A tryptophan on a surface loop, in a site it shares with several glutamates, is the landmark of this target, the ferredoxin component of naphthalene 1,2-dioxygenase/salicylate 5-hydroxylase systems. The binder is a 121-residue nanobody. All structures here are computed, so read every effect on binding as a prediction rather than a measurement.

Target sequence: MTKFLVDKAVNIPEGKLKNITAAGKEIVIANVKGEYYAINNICTHAGAELHEGVLEGKELICPWHGAKWDVQTGDLIWFPQKLKNQQSYNVLIEGDNVFVEI

Starting nanobody: EVQLLESGGGLVQPGGSLRLSCAASGFTIIDNRMYWVRQAPGKGPEWVSTISAGAGITYYADSVKGRFTISRDNSKNTLYLQMNSLRAEDTAVYYCAKKRGDVVYMEGFYRGQGTLVTVSS

Residues are numbered sequentially along each chain, not by an antibody scheme. At the start, the target's Trp64 is flanked by the binder's Tyr35, Tyr105, Met106 and Phe109, while the binder's Arg33 and Lys99 pair with target glutamates. Each step alters the working design, meaning the best one so far, and is judged against it.

## Step 1: S52D

The binder is changed by S52D, and what follows is a large predicted impairment of binding. Ser52, in CDR2, only grazes the target's Glu26. Aspartate brings a negative charge toward that carboxylate, and repulsion may be why the variant cannot be placed reliably on the target. Serine stays.

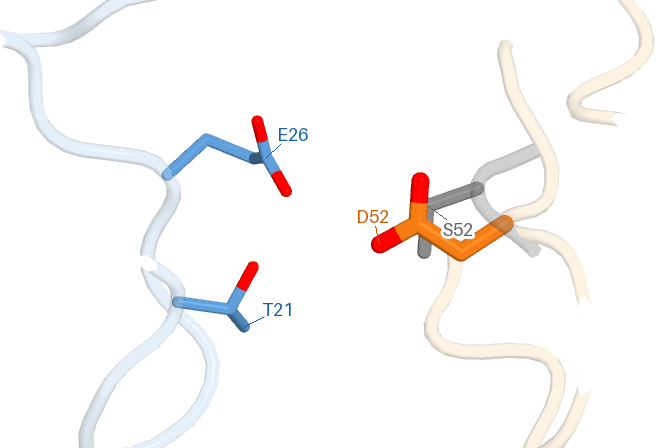
S52D is shown with the old side chain in gray, the new one in orange, and the target's Thr21 and Glu26 in blue. These views use one predicted model apiece and draw its polar contacts as dashes; the text counts only contacts that most of the models share.

## Step 2: F109Y

Within the binder's CDR3, F109Y decreases predicted affinity. Both rings rest against the target's Trp64, but with tyrosine the binder's Lys99 loses its salt bridge to target Glu49, and its Asp62 no longer packs against target Lys84. Accommodating the hydroxyl may shift the binder, and the working design keeps phenylalanine.

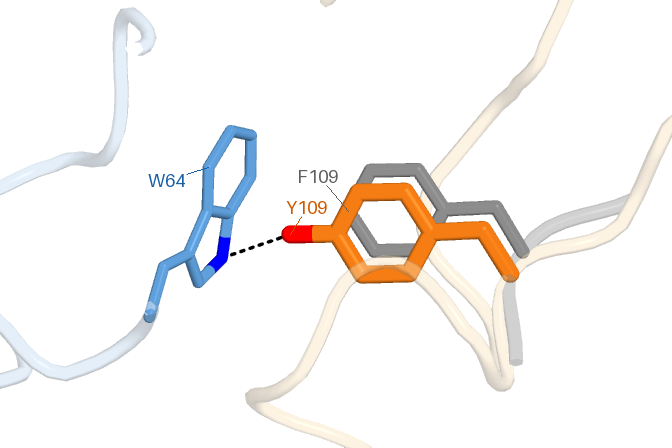
F109Y is shown with the target's Trp64.

## Step 3: Y59N

Y59N, in CDR2, is predicted to be beneficial for binding. Asparagine preserves tyrosine's hydrogen bond to the target's Glu26 and its contact with Ile42, though it no longer packs against Glu26. Elsewhere, binder Tyr35 gains a hydrogen bond to the backbone of target Gly47, and binder Trp47 and Ile57 reach target Ile42 and Thr21, respectively. Binder Tyr105 loosens from target Trp64. The shorter side chain plausibly lets its neighbours settle closer, and Asn59 joins the working design.

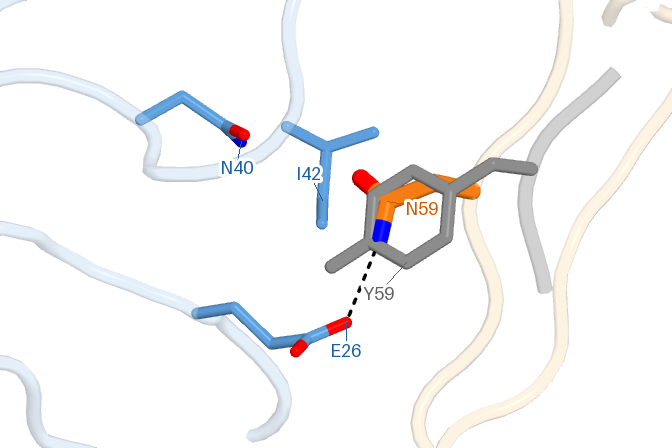
Y59N is shown with the target's Glu26, Asn40 and Ile42.

## Step 4: Y35V and K99P

The binder takes Y35V and K99P together, and modelled binding is severely impaired, with no dependable complex emerging. Valine cannot make Tyr35's hydrogen bond to target Gly47 and offers less surface to Trp64. Proline cannot make Lys99's salt bridges to target Glu49 and Glu52. Either loss could be responsible, and both substitutions are dropped.

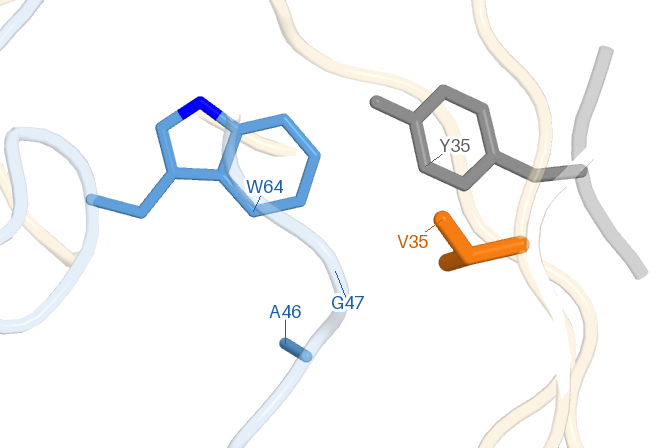
Y35V is shown with the target's Ala46, Gly47 and Trp64.

## Step 5: T50V

In CDR2, the T50V change sharply decreases predicted affinity. Thr50 makes only glancing contact with the target's Ile42, and valine is nearly the same size, yet the variant's position on the target becomes uncertain. The contacts do not explain so large an effect. Threonine is retained.

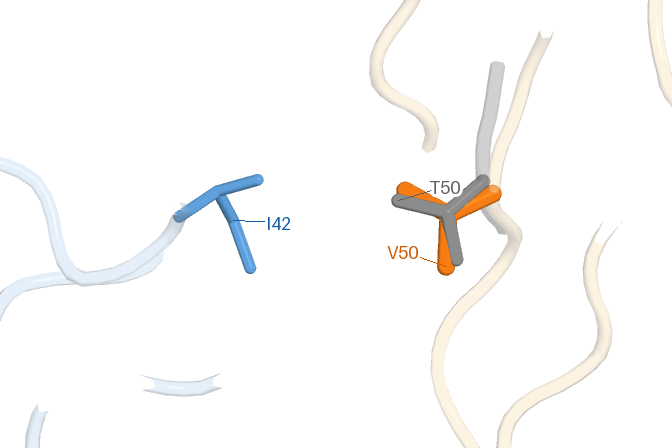
T50V is shown with the target's Ile42.

## Step 6: I57K and V104M

Together, I57K and V104M are expected to be highly detrimental. The binder's Ile57 lies across the target's Thr21, Gly24, Lys25 and Glu26, whereas its Val104 merely brushes target Glu52, Pro63 and Trp64. The variant finds no convincing fit. A flexible, charged lysine near target Lys25 may be a poor substitute for isoleucine, but methionine could share the blame. Neither is kept.

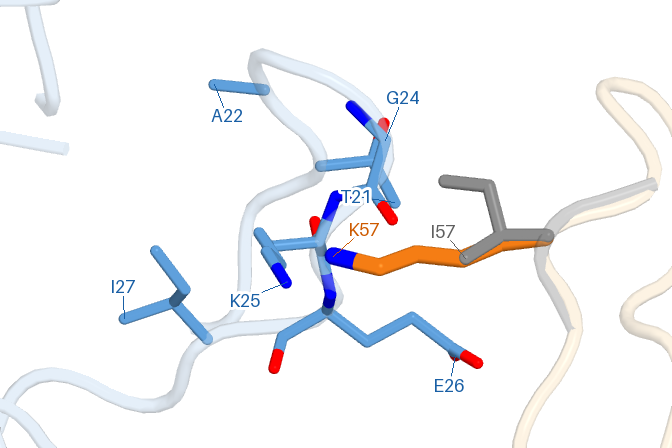
I57K, with the variant laid onto the earlier design's pose, is shown among target residues including Thr21, Gly24, Lys25 and Glu26.

## Step 7: R33N

CDR1 is changed by R33N, and the computed result is a large impairment. Arg33 spreads its positive charge between the target's Glu26 and Glu49, forming salt bridges with both. Asparagine is neutral and much shorter, which probably explains why no trustworthy binding mode remains. Arginine stays.

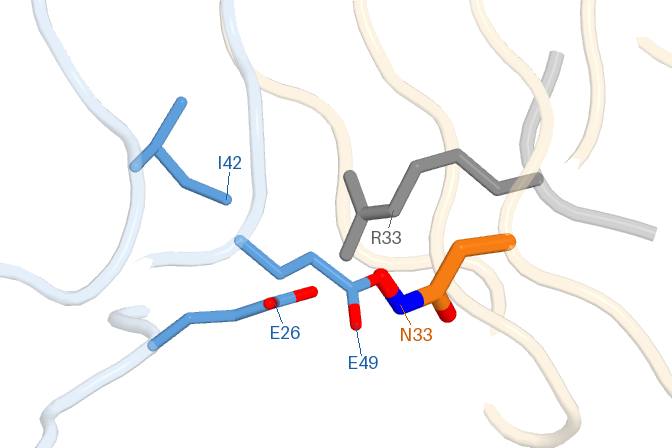
R33N is shown with the target's Glu26, Ile42 and Glu49.

## Step 8: M106I

Within CDR3, M106I leaves predicted affinity about the same. Isoleucine keeps methionine's hydrophobic contact with the target's Trp64 and also reaches His65. An added contact need not bring a net gain, and the working design retains methionine.

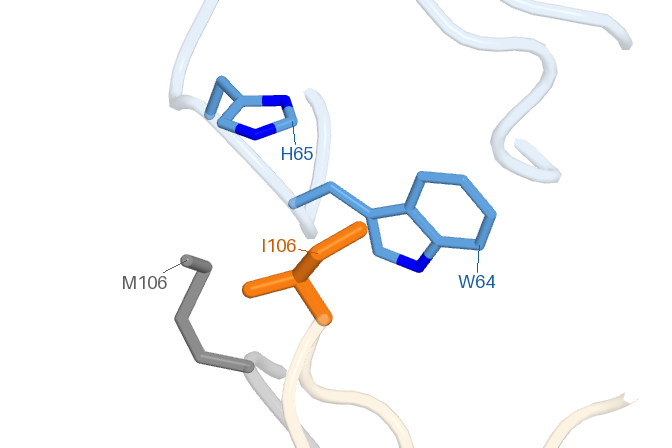
M106I is shown with the target's Trp64 and His65.

## Step 9: K99Y

Relative to the working design, K99Y is predicted to be detrimental. The binder trades salt bridges with the target's Glu49 and Glu52 for a ring lying against Trp64. This suggests that a positive charge is worth more here than aromatic packing, and lysine remains.

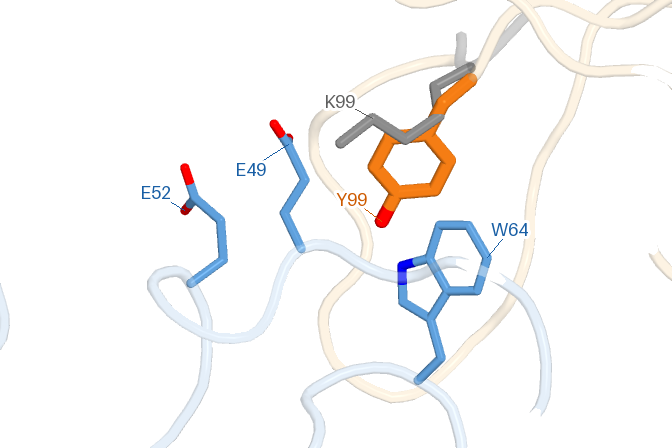
K99Y is shown with the target's Glu49, Glu52 and Trp64.

## Step 10: N59S and F109G

The binder receives N59S and F109G, and predicted binding suffers. Serine still meets the target's Ile42 but lacks the hydrogen bond to Glu26, while glycine gives up the contact with Trp64. The binder's Val104 and Tyr105 now lean on that tryptophan, apparently without making up the difference. The two losses cannot be separated, and the pair is set aside.

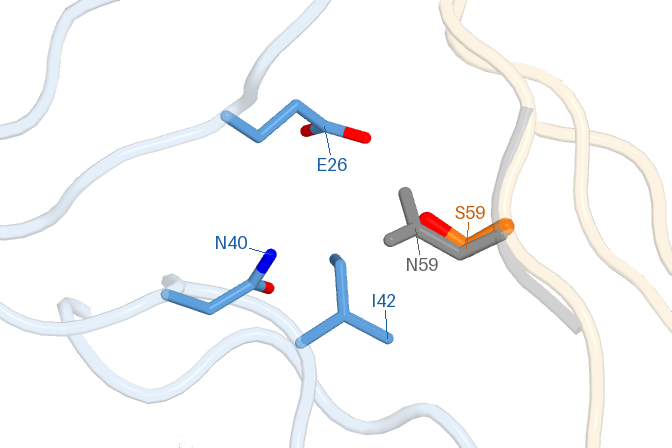
N59S is shown with the target's Glu26, Asn40 and Ile42.

## Step 11: S52T and K99D

Combining S52T with K99D greatly decreases expected affinity. Threonine adds a methyl group where the binder's Ser52 skims target Glu26. Aspartate reverses the charge that paired with target Glu49 and Glu52. Repulsion is a natural explanation for the lack of a well-defined complex, though neither substitution is tested alone. Both are discarded.

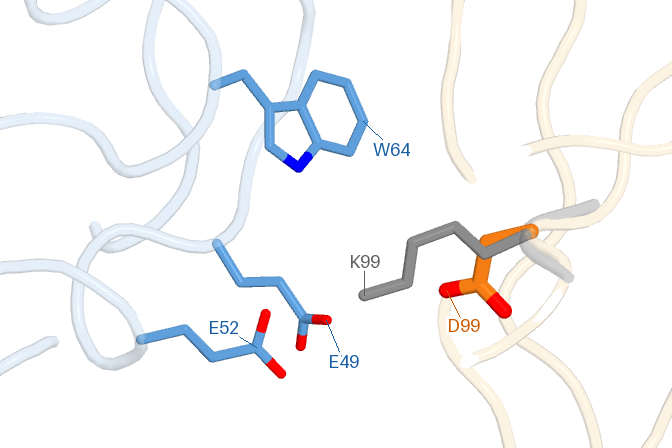
K99D, with the variant laid onto the earlier design's pose, is shown with the target's Glu49, Glu52 and Trp64.

## Step 12: N59Y and Y105G

N59Y with Y105G is computed to be detrimental to binding. The restored Tyr59 still hydrogen-bonds to the target's Glu26, but the contacts that binder Tyr35, Trp47 and Ile57 gained in step 3 disappear. That fits the idea of a bulky ring holding its neighbours away. Y105G, which removes a side chain lightly touching target Pro63 and Trp64, may also contribute. The working design is unchanged.

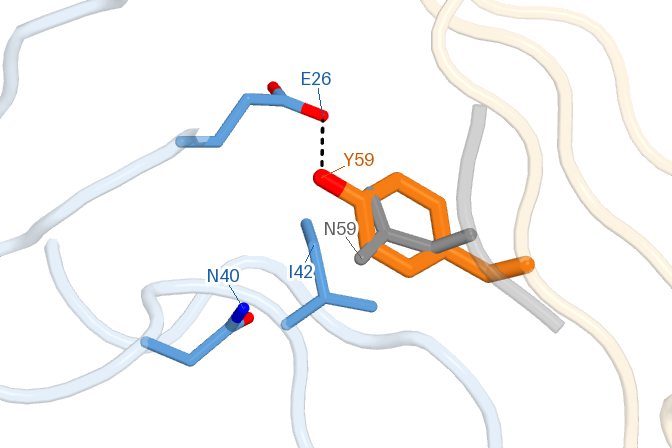
N59Y is shown with the target's Glu26, Asn40 and Ile42.

## Step 13: R33T and K99T

The binder is changed by R33T and K99T, and a severe impairment is predicted. Two short, neutral side chains replace those that formed salt bridges with the target's Glu26, Glu49 and Glu52. The variant has no reliable placement, presumably because this acidic surface loses its positive partners. Both basic residues stay.

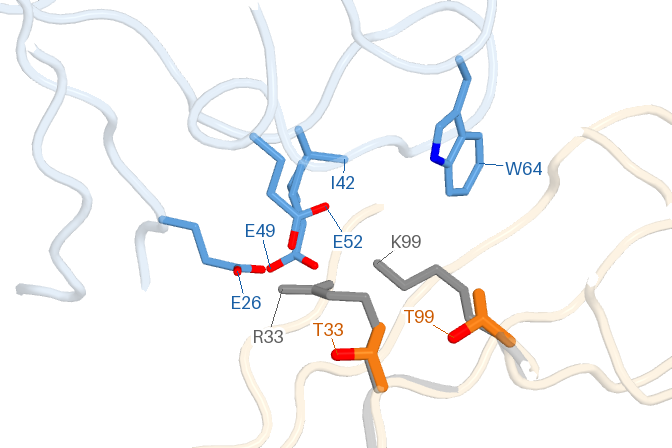
R33T and K99T, with the variant laid onto the earlier design's pose, are shown with the target's Glu26, Ile42, Glu49, Glu52 and Trp64.

## Step 14: V103G and V104P

Within CDR3, V103G and V104P together increase predicted affinity. Position 103 has no lasting contact with the target before or after, and Pro104 only skims target Trp64, much as valine did. Binder Lys99 even loses its salt bridge to target Glu49, so the contacts do not account for the gain. Glycine and proline often suit turns and may favor a useful loop shape. The pair is carried forward, with the credit undivided.

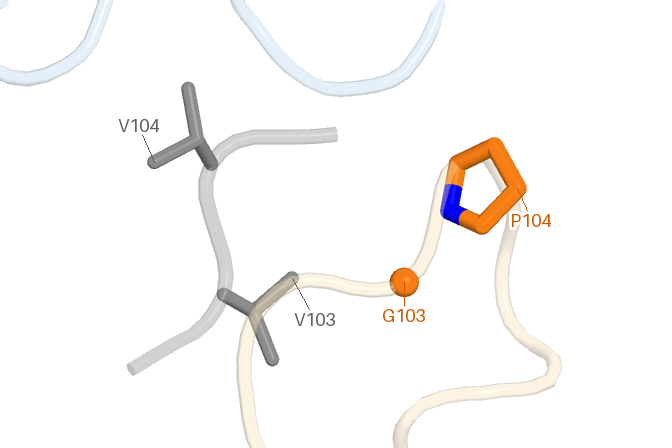
V103G and V104P are shown with the old binder laid onto the new pose and no target residue near enough to draw.

## Step 15: A55E

A55E, in CDR2, is expected to be beneficial for binding. Alanine makes no consistent contact, whereas the longer glutamate reaches the target's Thr21 and forms a hydrogen bond, the likely source of the gain. Even a glutamate-rich site can accept an acidic side chain where there is a donor to meet it. Glu55 enters the working design.

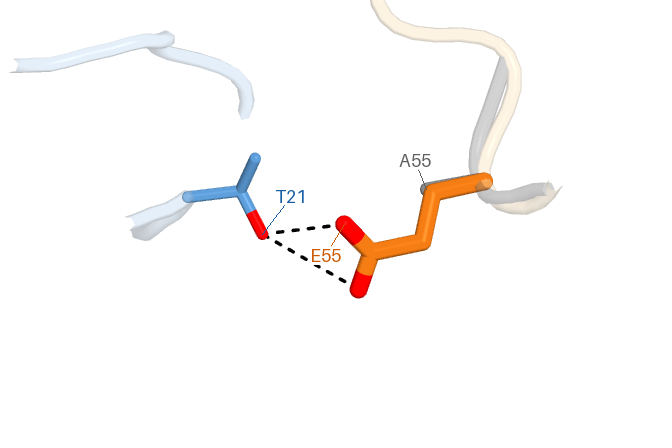
A55E is shown with the target's Thr21.

## Step 16: R33Q

The binder takes R33Q, and modelled binding falls steeply. Glutamine is longer than the asparagine of step 7, but it too is uncharged and cannot replace the salt bridges to target Glu26 and Glu49. The binding mode is again unresolved, suggesting that polarity alone is insufficient. Arginine is kept.

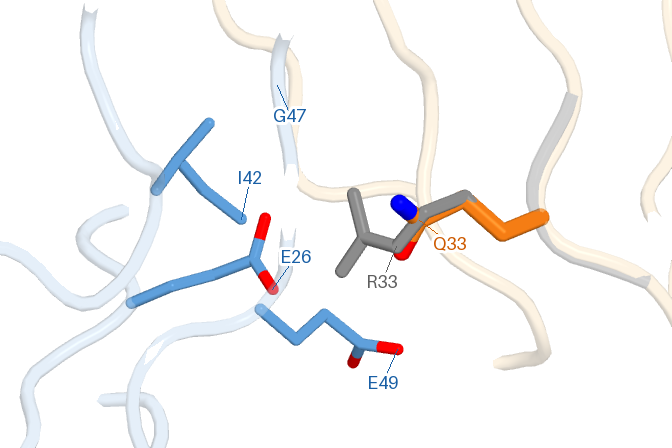
R33Q, with the variant laid onto the earlier design's pose, is shown with the target's Glu26, Ile42, Gly47 and Glu49.

## Step 17: Y105F

In CDR3, the Y105F change lowers computed affinity. Tyr105 by now rests on the target's Pro63. Phenylalanine sits instead against target Ala46, Trp64 and His65, and binder Pro104 loses the contact it has acquired with target Glu52. Without its hydroxyl, the ring may seek a more buried spot at the expense of the loop's fit. Tyrosine stays.

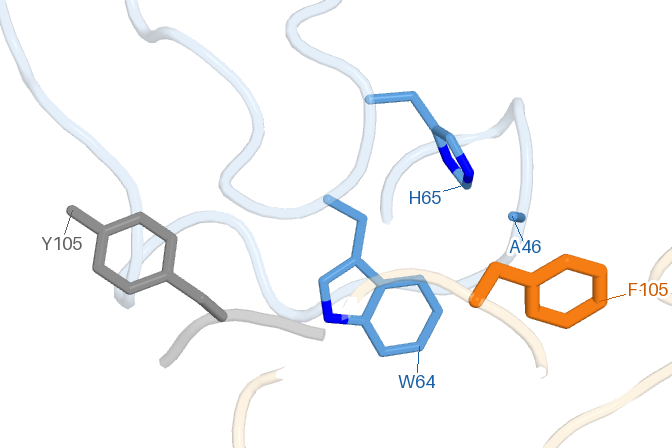
Y105F, with the old binder laid onto the new pose, is shown with the target's Ala46, Trp64 and His65.

## Step 18: G54K

G54K is predicted to be neutral for binding. Neither glycine nor lysine at this CDR2 position holds a contact with the target, so the added positive charge appears to find no partner. The substitution is not adopted.

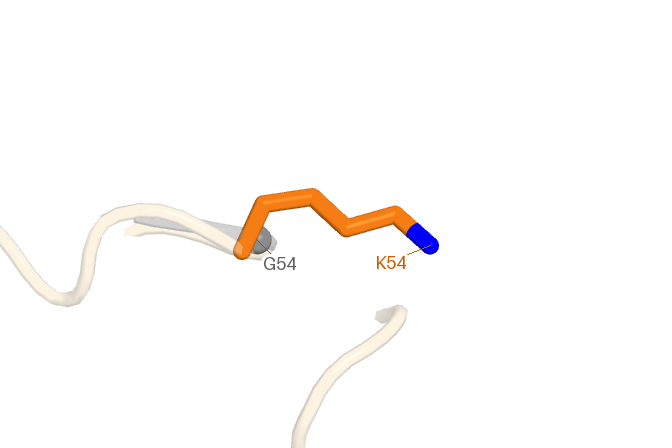
G54K is shown with no target residue near enough to draw.

## Step 19: R33N

The binder is changed by R33N again, now alongside Glu55, Gly103 and Pro104, and a large predicted impairment follows. Without arginine's salt bridges to target Glu26 and Glu49, no credible complex is found. The intervening gains do not seem to relieve the dependence on Arg33, which is retained.

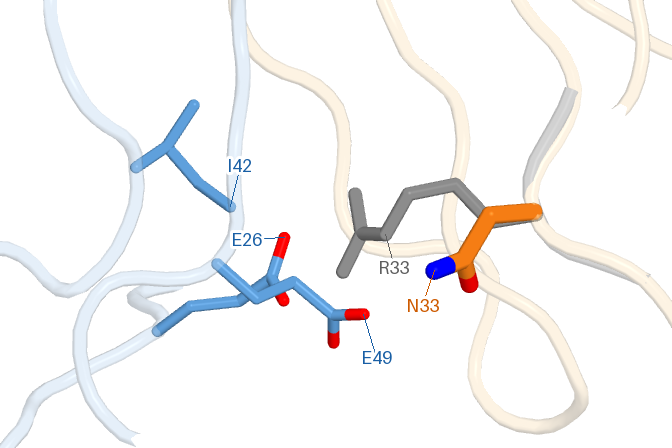
R33N, with the variant laid onto the earlier design's pose, is shown with the target's Glu26, Ile42 and Glu49.

## What this target wants

The best design overall is the one reached in step 15. It carries A55E, Y59N, V103G and V104P, has a confidently modelled interface, and is predicted to bind far better than the starting nanobody.

Final sequence: EVQLLESGGGLVQPGGSLRLSCAASGFTIIDNRMYWVRQAPGKGPEWVSTISAGEGITNYADSVKGRFTISRDNSKNTLYLQMNSLRAEDTAVYYCAKKRGDGPYMEGFYRGQGTLVTVSS

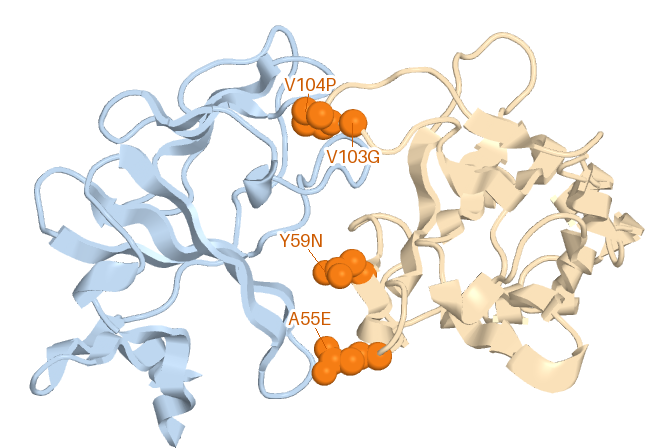
The whole final complex is shown with the target in pale blue, the binder in pale orange, and side chains that differ from the start as orange spheres.

Above all, the predictions favor positive charge placed directly against the target's glutamates. Binder Arg33 spans target Glu26 and Glu49, and binder Lys99 pairs with target Glu52 while lying against Trp64. Every variant that replaces either one fares worse.

Around the target's Trp64, they favor hydrophobic and aromatic binder side chains: Phe109, methionine or isoleucine at 106, and Tyr35, which also hydrogen-bonds to the backbone of target Gly47. Nearby in CDR3, tyrosine is preferred to phenylalanine at 105, and Gly103 with Pro104 to two valines.

In CDR2, the favored pattern is a compact asparagine at 59 that still bonds to target Glu26, and a glutamate at 55 that reaches target Thr21, with Ile57 packing between them. The binder's framework completes the interface, with Trp47 against target Ile42, Thr44, Ala46 and Gly47, and Asp62 paired with target Lys84.

The predictions argue against neutralizing binder positions 33 or 99, putting aspartate at 52, or assuming that small substitutions such as T50V and F109Y are harmless. They favor an added charged side chain where it has a specific partner on the target, and show no gain from one that has none.